Minibinder design against N-acetylglucosamine-6-phosphate deacetylase

The target is N-acetylglucosamine-6-phosphate deacetylase.

Target sequence: MQTAFHNAQIITNGETITGKAVLIANGKIAAILPDTDIPANAKRIDLNNAYLAPGLIDLQVYGSGGQLFSGAPSIEALHQMETDFLKQGTTGFLATAATNTNEVIERGILAGKAYAKQAIGNFLGLHIEGPYFNPKRKGAHPEEFIRKAALAEVKRWIEMGEGVIKMITLAPELQDEEVIDYLHSQGVIVSAGHTDASYEQASAFFDGRIKAATHLFNAMPQMHHRAPGIIPAIFEKQPYTSIVADGIHVSYPMIAMAKRQLGDKLFLITDAVTETNEGTHQHRLNGDHYVMNGTISGSALTMLKAIKNCVDKANISLPDAVNMASLYPARLAGLKDKGKIEAGYIADLLVFNNNFEVQHVVLNGELTSPR

Starting binder sequence: GNYAGMGAAMQFYDPLKSAYAKGKLDEDEYKEFYDKFEDIADDEDATDEDYYELNRELVRHLASK

In silico complex, binder last:
């Protein structure tokens, strides 16, 4: 059976298209065609002039619904995250483990490997954020668990995970080159974050092996005109760079500036956490964000709210803001068939109205309509 | 996985029970999924994949609410 979504503002690849339908079949986008050309046997879904966008991709998120994967990893946490994020329009996410003991991190790796067998398809794998940080830039991460990467530990994690580990954030200026080389050789995305790197150090390590930077401005040296730090090196070297677009982690003028500097290399993450009774990462809701030990420790964002903030408050067009949450993270993650509405792409789609409320989500061609 | 000592059955049942306890499923919804879970458990031909597919059904159901 084929399904046709019609009467929509189709957002794809930086453009908005009207007067056409999106036909899906066999988990894929089969065609984009004029409304008059919809096959007679296709099931028609009238979107009432809502936006139809690629499903959203969140490469850094820690938990949902009282289940915090980062501090208390479990299959139950991954199940909760997959459920909640699908409802929010996220059709791809990396569940993120945070700085902790080796035992907790290995538990997260094993839970991710096991859960992948039963996942519905929006769980892409794991992001390990830490423990290989610069203590000067620890933020909310517990300093007692921060350490230099040992190659043996990293090899064990990658081998144990059997491909579930997709991304690691670390402070490159404190790691041996052999660790960076190993991670790169295994196809793991290495991202610079929680780093005290100088401009010169960062210019050197953004050499193709480190492809990303994590939450721009946060846990990085402040820019100074005689000692610039990593941020101007990011602007020059153009790694894929994430940002938390809540106006709390980064003010909206700075989000707008970062967008001008980085263009299609700037992408959105939620950095979202939840309160829990378990583990060492005890985030506490404080209005519209979370704190831990007196430090901002995570957001209360959804990906769609981050898009709305970019449009409403950072002077970013809606098609470009959608790219920041779909096409751009898909490119970093090597997902060649996600992030656009284009024939041959996976049918991962999000329908939302002018109030930025989710109406439908399609994951691998299967429709879900949250209420 | 390697472990908390739980097979595919418990990897489904623990999330089901949690969703019910949090009020995300009413009693009739919980019973429907629990009956399916018991049917798999009683089926001598069932495999781990049957539990995995039931998890996917549960995720889609919860996401539709």
């Amino acid at each position: 059976m084929q399904t046709a979504f019609h009467n929509a503002q189709i957002i794809t690849n930086g453009e908005t298209i009207t007067g056409k339908a999106v036909l899906i079949a066999n988990g894929k986008i089969a065609a984009i065609l004029p409304d008059t050309d919809i096959p007679a046997n296709a099931k028609r879904i009238d979107l009432n002039n809502a936006y139809l966008a690629p499903g959203l991709i969140d490469l850094q998120v820690y938990g949902s619904g009282g289940q915090l994967f980062s501090g208390a990893p479990s299959i139950e946490a991954l199940h909760q995250m997959e459920t909640d994020f699908l409802k929010q329009g996220t059709t791809g996410f990396l569940a993120t483990a945070a700085t902790n003991t080796n035992e907790v991190i290995e538990r997260g790796i094993l839970a991710g490997k096991a859960y992948a067998k039963q996942a519905i398809g929006n769980f892409l794998g794991l992001h390990i954020e830490g423990p290989y940080f610069n203590p000067k830039r620890k933020g909310a991460h517990p300093e007692e668990f921060i350490r230099k990467a040992a190659l043996a530990e990293v090899k064990r994690w990658i081998e144990m995970g059997e491909g579930v580990i997709k991304m690691i954030t670390l402070a490159p200026e404190l790691q041996d080159e052999e660790v960076i080389d190993y991670l790169h050789s295994q196809g793991v995305i290495v991202s610079a974050g929680h780093t005290d790197a100088s401009y010169e150090q960062a210019s050197a390590f953004f050499d193709g092996r480190i492809k990303a930077a994590t939450h721009l401005f946060n846990a990085m040296p402040q820019m100074h005109h005689r000692a610039p730090g990593i941020i101007p090196a990011i602007f020059e070297k153009q790694p894929y760079t994430s940002i938390v677009a809540d106006g709390i982690h980064v003010s909206y003028p700075m989000i707008a500036m970062a967008k001008r500097q980085l263009g299609d290399k700037l992408f959105l993450i939620t950095d979202a956490v939840t309160e829990t009774n378990e583990g060492t990462h005890q985030h506490r809701l404080n209005g519209d964000h979370y704190v831990m030990n007196g430090t901002i420790s995570g957001s209360a964002l959804t990906m769609l709210k981050a898009i709305k903030n970019c449009v409403d408050k950072a002077n970013i067009s809606l098609p470009d803001a959608v790219n920041m949450a779909s096409l751009y993270p898909a490119r970093l993650a090597g997902l060649k068939d996600k992030g656009k509405i284009e024939a041959g792409y996976i049918a991962d789609l999000l329908v939302f109205n002018n109030n930025f409320e989710v109406q439908h989500v399609v994951l691998n061609g299967e429709l879900t309509s949250p209420r | 996985g390697n472990y908390a000592g739980m097979g595919a059955a418990m990897q489904f049942y623990d999330p089901l029970k949690s969703a019910y306890a949090k009020g995300k499923l009413d009693e009739d919804e919980y019973k429907e999924f629990y009956d399916k879970f018991e049917d798999i458990a009683d089926d001598e031909d069932a495999t781990d994949e049957d539990y995995y597919e039931l998890n996917r059904e549960l995720v889609r159901h919860l996401a539709s609410k």

Every structure and every effect on binding described here comes from calculation, and none has been measured.

Round 1 edits the binder from Q to K at position 11, in helix 1. The variant underperforms the starting baseline in silico. The edit replaces a neutral amide with a positive charge, but neither design settles into a reliable position on the target, so no contact can be blamed.

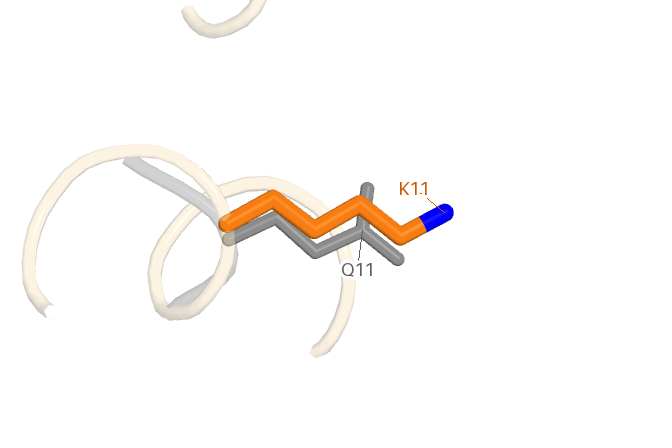
Q to K at position 11, with the old binder overlaid on the new pose, the old side chain gray and the new one orange; target residues, blue in these close-ups, are too distant to appear. Each close-up shows one of several predicted models, with close polar atoms joined by dashes; some don't hold up in repeat predictions, and the text doesn't count them.

Round 2 combines N to D at position 2, in the N-terminal loop, with S to A at position 64, in helix 3. Predicted binding is about the same. Adding a negative charge at one end and removing a hydroxyl at the other leaves the binding mode unresolved, and neither edit is kept.

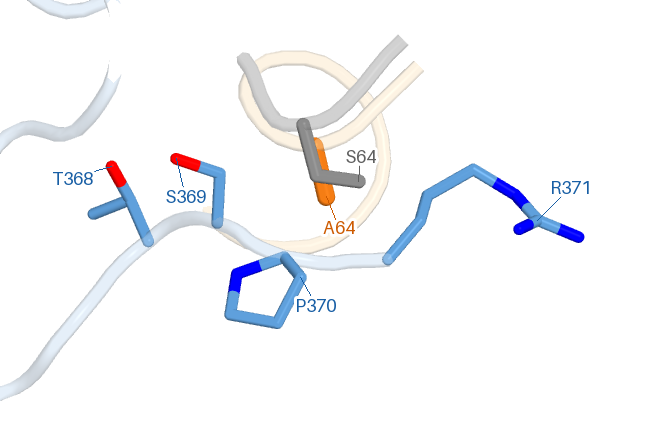
S to A at position 64, with target residues T368, S369, P370 and R371.

Round 3 pairs K to N at loop position 24 with Y to H at position 52, in helix 3. The calculation disfavors the pair. One edit removes a charge and the other shrinks an aromatic ring, but without a dependable pose their effects cannot be told apart.

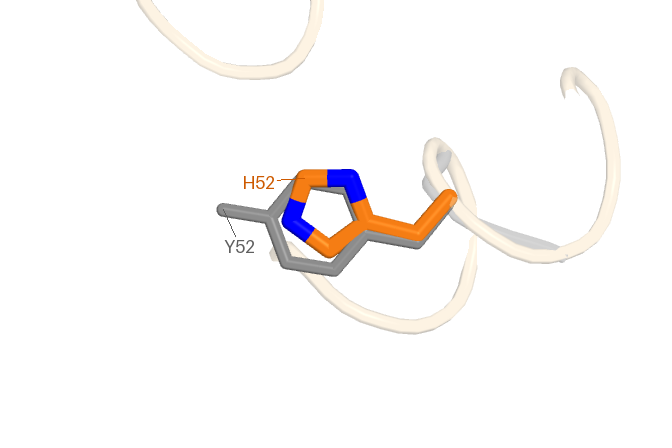
Y to H at position 52, with the old binder overlaid on the new pose and no target residue in range.

Round 4 changes R to E at position 60, in helix 3, and the modelled interaction gets weaker. The side chain's charge is reversed, though the placement of both designs is too uncertain to identify a partner on the target.

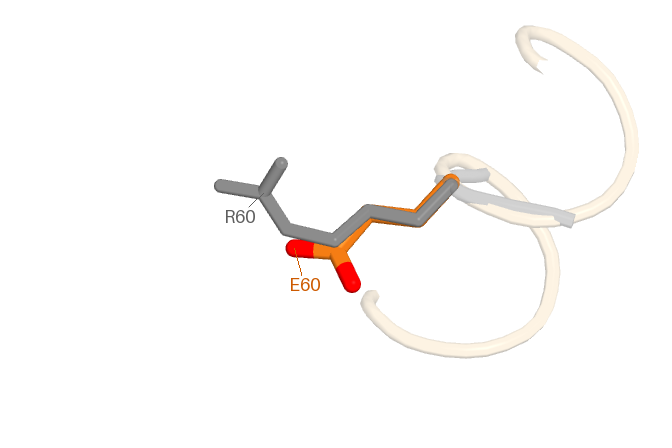
R to E at position 60, with the old binder overlaid on the new pose and no target residue nearby.

In round 5, R to A at position 56 is predicted to be damaging. This helix 3 edit cuts a long, charged hydrogen-bond donor back to a methyl group. There are again no trustworthy contacts to compare.

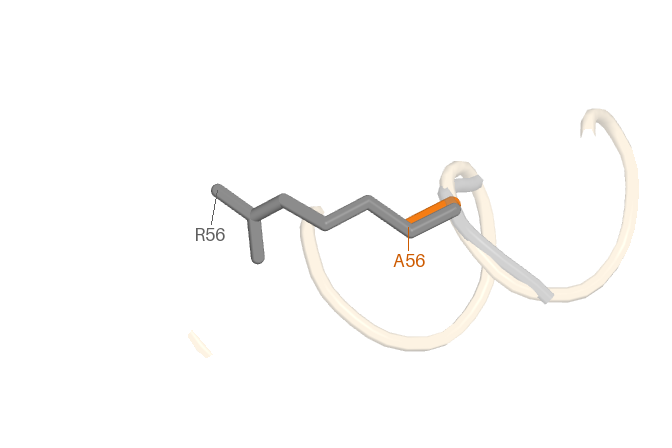
R to A at position 56, with the old binder overlaid on the new pose and no target residue close enough to draw.

Round 6 tries R to F at position 60, which underperforms in silico. The pose is still undetermined. Since both an acidic and an aromatic replacement fare worse, arginine's positive charge or flexible reach may be useful here.

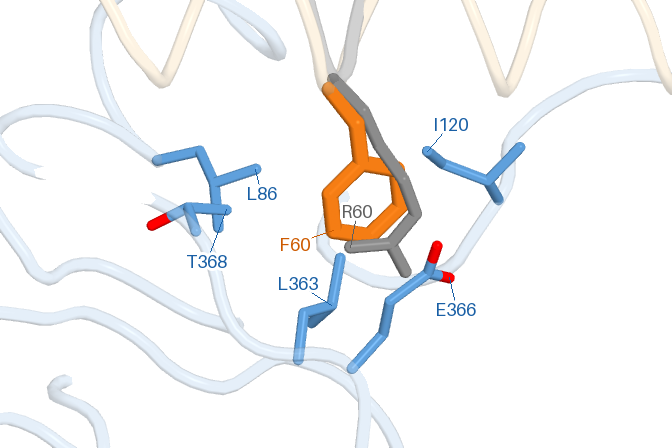
R to F at position 60, with target residues L86, I120, L363, E366 and T368.

Round 7 makes the edit K to Q at position 65, the binder's last residue. It is predicted to be tolerated, with no real gain. Removing this side-chain charge does nothing to settle the binder on the target, so K65 stays.

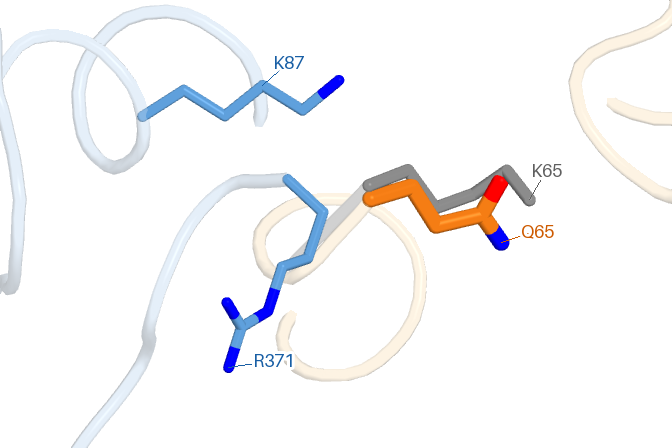
K to Q at position 65, with target residues K87 and R371.

With P to E at position 15 in round 8, predicted binding is weaker. Glutamate usually suits a helix better than proline does, so general helix preferences do not account for this helix 1 result, and no reliable contacts are available to explain it. The starting sequence remains the baseline.

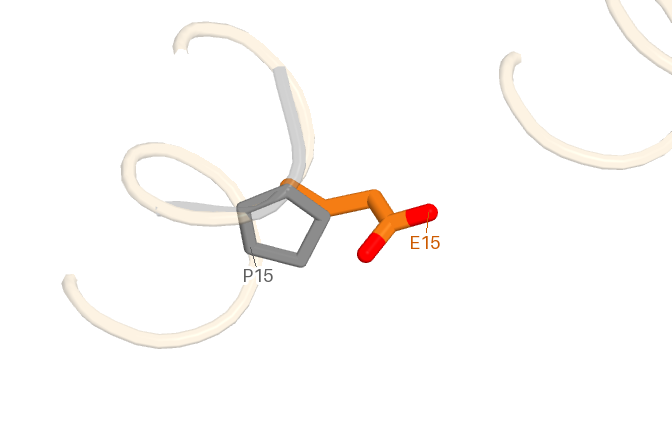
P to E at position 15, with the old binder overlaid on the new pose and no target residue within reach.

Round 9 joins A to V at position 19, in helix 1, with S to A at position 64. The calculation strongly favors the pair, which becomes the baseline. The binder now has a well-defined pose, in which V19 grazes target H79 and A64 lightly brushes target T368, S369, P370 and R371. Both edits make the surface more nonpolar, yet such faint contacts hardly explain so large a gain, and the pair may work by helping the helices sit together against the target. The position 64 edit brought no gain in round 2, which hints that V19 matters, but neither edit is tested alone.

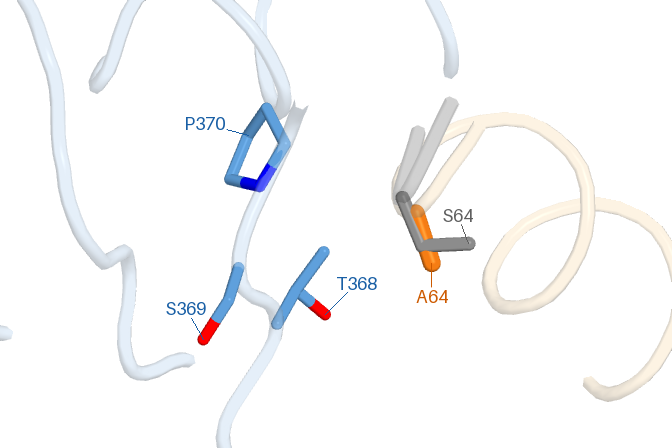
S to A at position 64, with target residues T368, S369 and P370.

Round 10 changes D to N at position 14, in helix 1. The modelled interaction gets much weaker. In the baseline, binder D14 lies close to target E76, so swapping it for a neutral amide of similar size might be expected to relieve repulsion. Instead the variant loses its defined pose. The contacts do not explain this, and the baseline keeps D14.

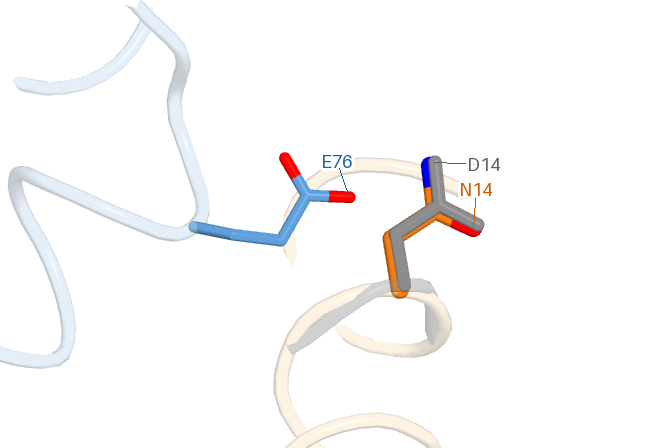
D to N at position 14 beside target E76, with the variant overlaid on the earlier design's pose.

Round 11 brings two helix 1 edits, P to M at position 15 and L to N at position 16, and together they underperform the baseline in silico. Binder P15 rests against target I75 and H79, whereas M15 meets E76 and H79, trading a hydrophobic neighbor for an acidic one. Position 16 has no consistent target contact in either form. Elsewhere, binder L58 loses its packing against H79, and binder Q11 bonds to target Q118 through its side chain instead of its backbone. The compact proline may fit this surface better, although a polar residue at 16 could also disturb the binder's own packing. Both edits are dropped.

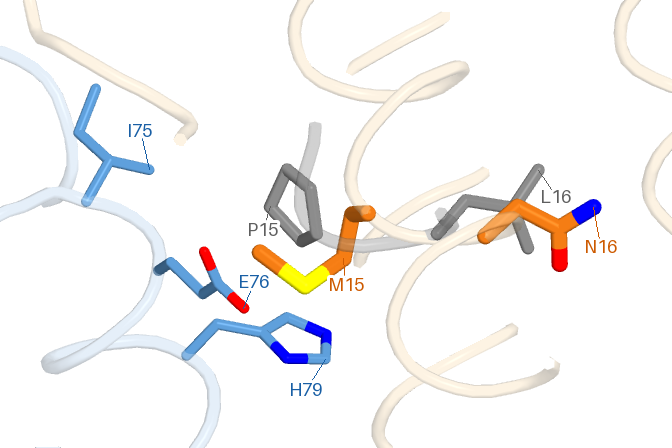
P to M at position 15 and L to N at position 16, with target residues I75, E76 and H79.

In round 12, L to P at position 62 is predicted to be severely damaging. Binder L62 lies against target T83, while the proline variant has no reliable placement. Proline lacks both leucine's reach and the backbone NH needed at this point in helix 3, so it probably distorts the helix as well as giving up the contact.

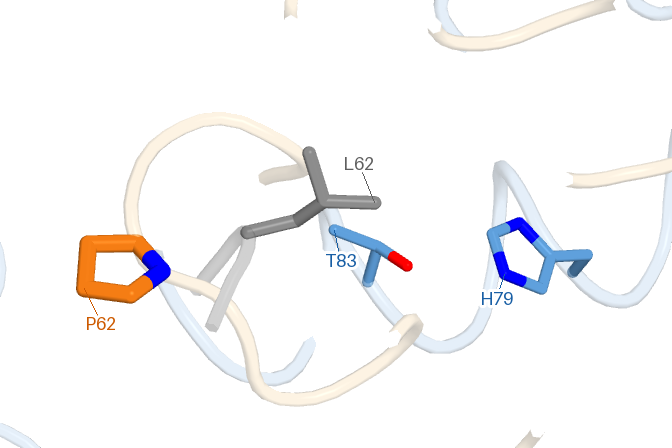
L to P at position 62 near target H79 and T83, with the variant overlaid on the earlier design's pose.

Round 13 edits K to S at position 24, in the loop after helix 1. Predicted binding is much stronger, and the edit joins V19 and A64 in the baseline. Neither the lysine nor the serine makes lasting contact with the target. The difference appears nearby, where binder S18 gains a hydrogen bond to target Q67. The benefit therefore seems indirect, perhaps because a small, uncharged loop residue lets the end of helix 1 sit better.

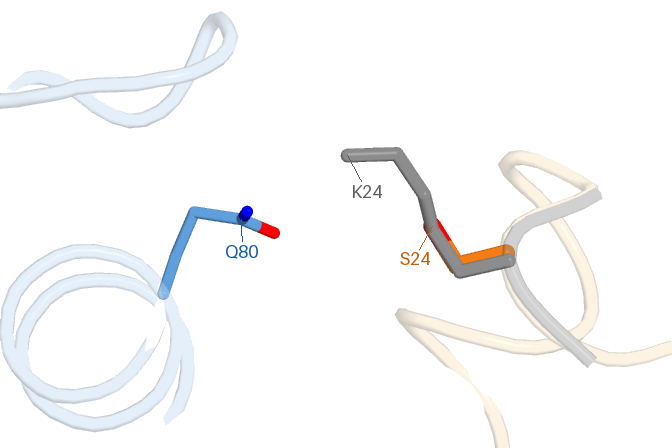
K to S at position 24, with target residue Q80.

Round 14 combines V to S at position 19 with A to M at position 64. The calculation heavily disfavors this variant. Binder V19 lightly touches target H79 and Q80, and S19 keeps only the touch on H79. M64 presses against target T368 in place of alanine's glancing contact along T368 to R371, and the backbone hydrogen bond between binder K65 and target R371 disappears. The larger methionine may push the binder's tail out of position, but the loss of valine's nonpolar bulk could matter as well. The baseline is unchanged.

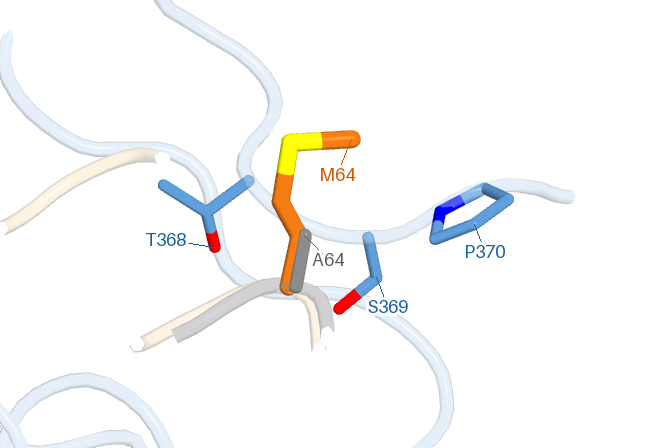
A to M at position 64, with target residues T368, S369 and P370.

Round 15 tests Y to Q at position 52, and predicted binding is far weaker. The ring of binder Y52 lies against target K117 and Q118, while the glutamine variant no longer docks in a dependable way. A broad aromatic face probably covers these long side chains better than a flexible amide can. That reading also fits round 3, although the smaller histidine came with a second edit there.

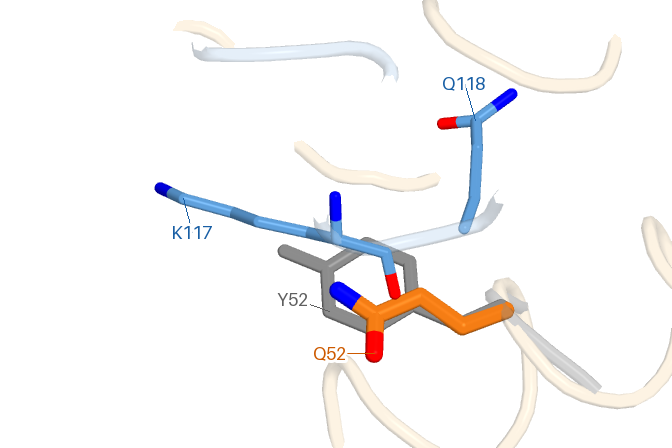
Q replacing Y at position 52 near target K117 and Q118, with the variant overlaid on the earlier design's pose.

Round 16 changes A to Y at position 63, in helix 3, and the variant badly underperforms in silico. The methyl group of binder A63 nestles against target L86, and with tyrosine the defined pose is lost. The likely reason is that the helix approaches too closely here to leave room for a ring.

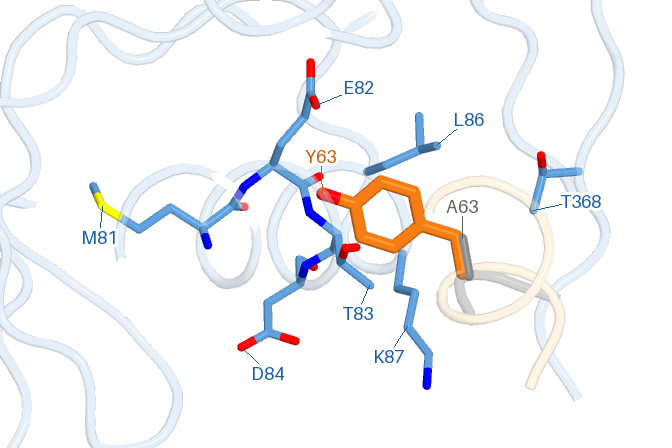
A to Y at position 63 among target residues including E82, T83, L86, K87 and T368, with the variant overlaid on the earlier design's pose.

The best design overall is the round 13 baseline, carrying A to V at position 19, K to S at position 24 and S to A at position 64. Its predicted binding is far stronger than that of the start, and its interface is modelled with confidence.

Final binder sequence: GNYAGMGAAMQFYDPLKSVYAKGSLDEDEYKEFYDKFEDIADDEDATDEDYYELNRELVRHLAAK

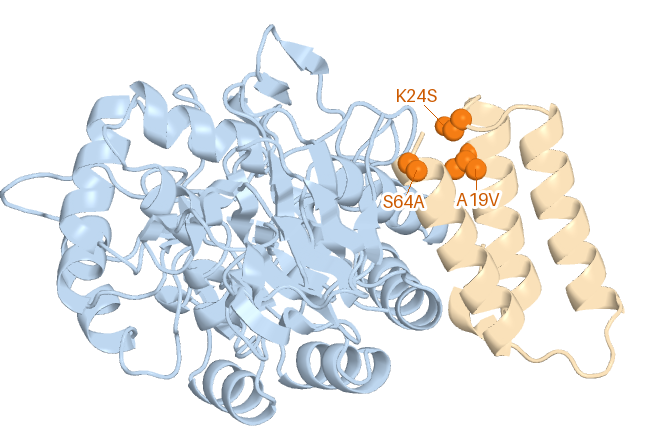
The final complex, with the target pale blue, the binder pale orange and the side chains that differ from the start as orange spheres.

For this target, the predictions favor a binder that lays helices 1 and 3 across the target helix running from I75 to K87. Nonpolar side chains carry the center: binder P15 meets target I75 and H79, L58 meets H79, V59 meets H79, T83 and I120, L62 meets T83, and a small A63 fits against L86. Beside this, the target's K117 to I120 stretch is matched by an aromatic ring at binder position 52 and by arginines at 56 and 60. R56 hydrogen-bonds to the backbone of K117 and A119, and both arginines lean on I120, though they were only varied before the pose was defined.

Around the edge, the model shows hydrogen bonds from binder Y3 to target I75, Q11 to Q118, S18 to Q67, K22 to G65 and Q80, and N55 to Y115 and Q118, along with the backbone link from K65 to R371. Apart from positions 11 and 65, these binder positions are untested. The calculations also prefer V19 together with A64, serine over lysine at 24, and aspartate over asparagine at 14 despite the neighboring target E76. They argue against proline at 62, bulk at 63 and possibly 64, and giving up the tyrosine at 52.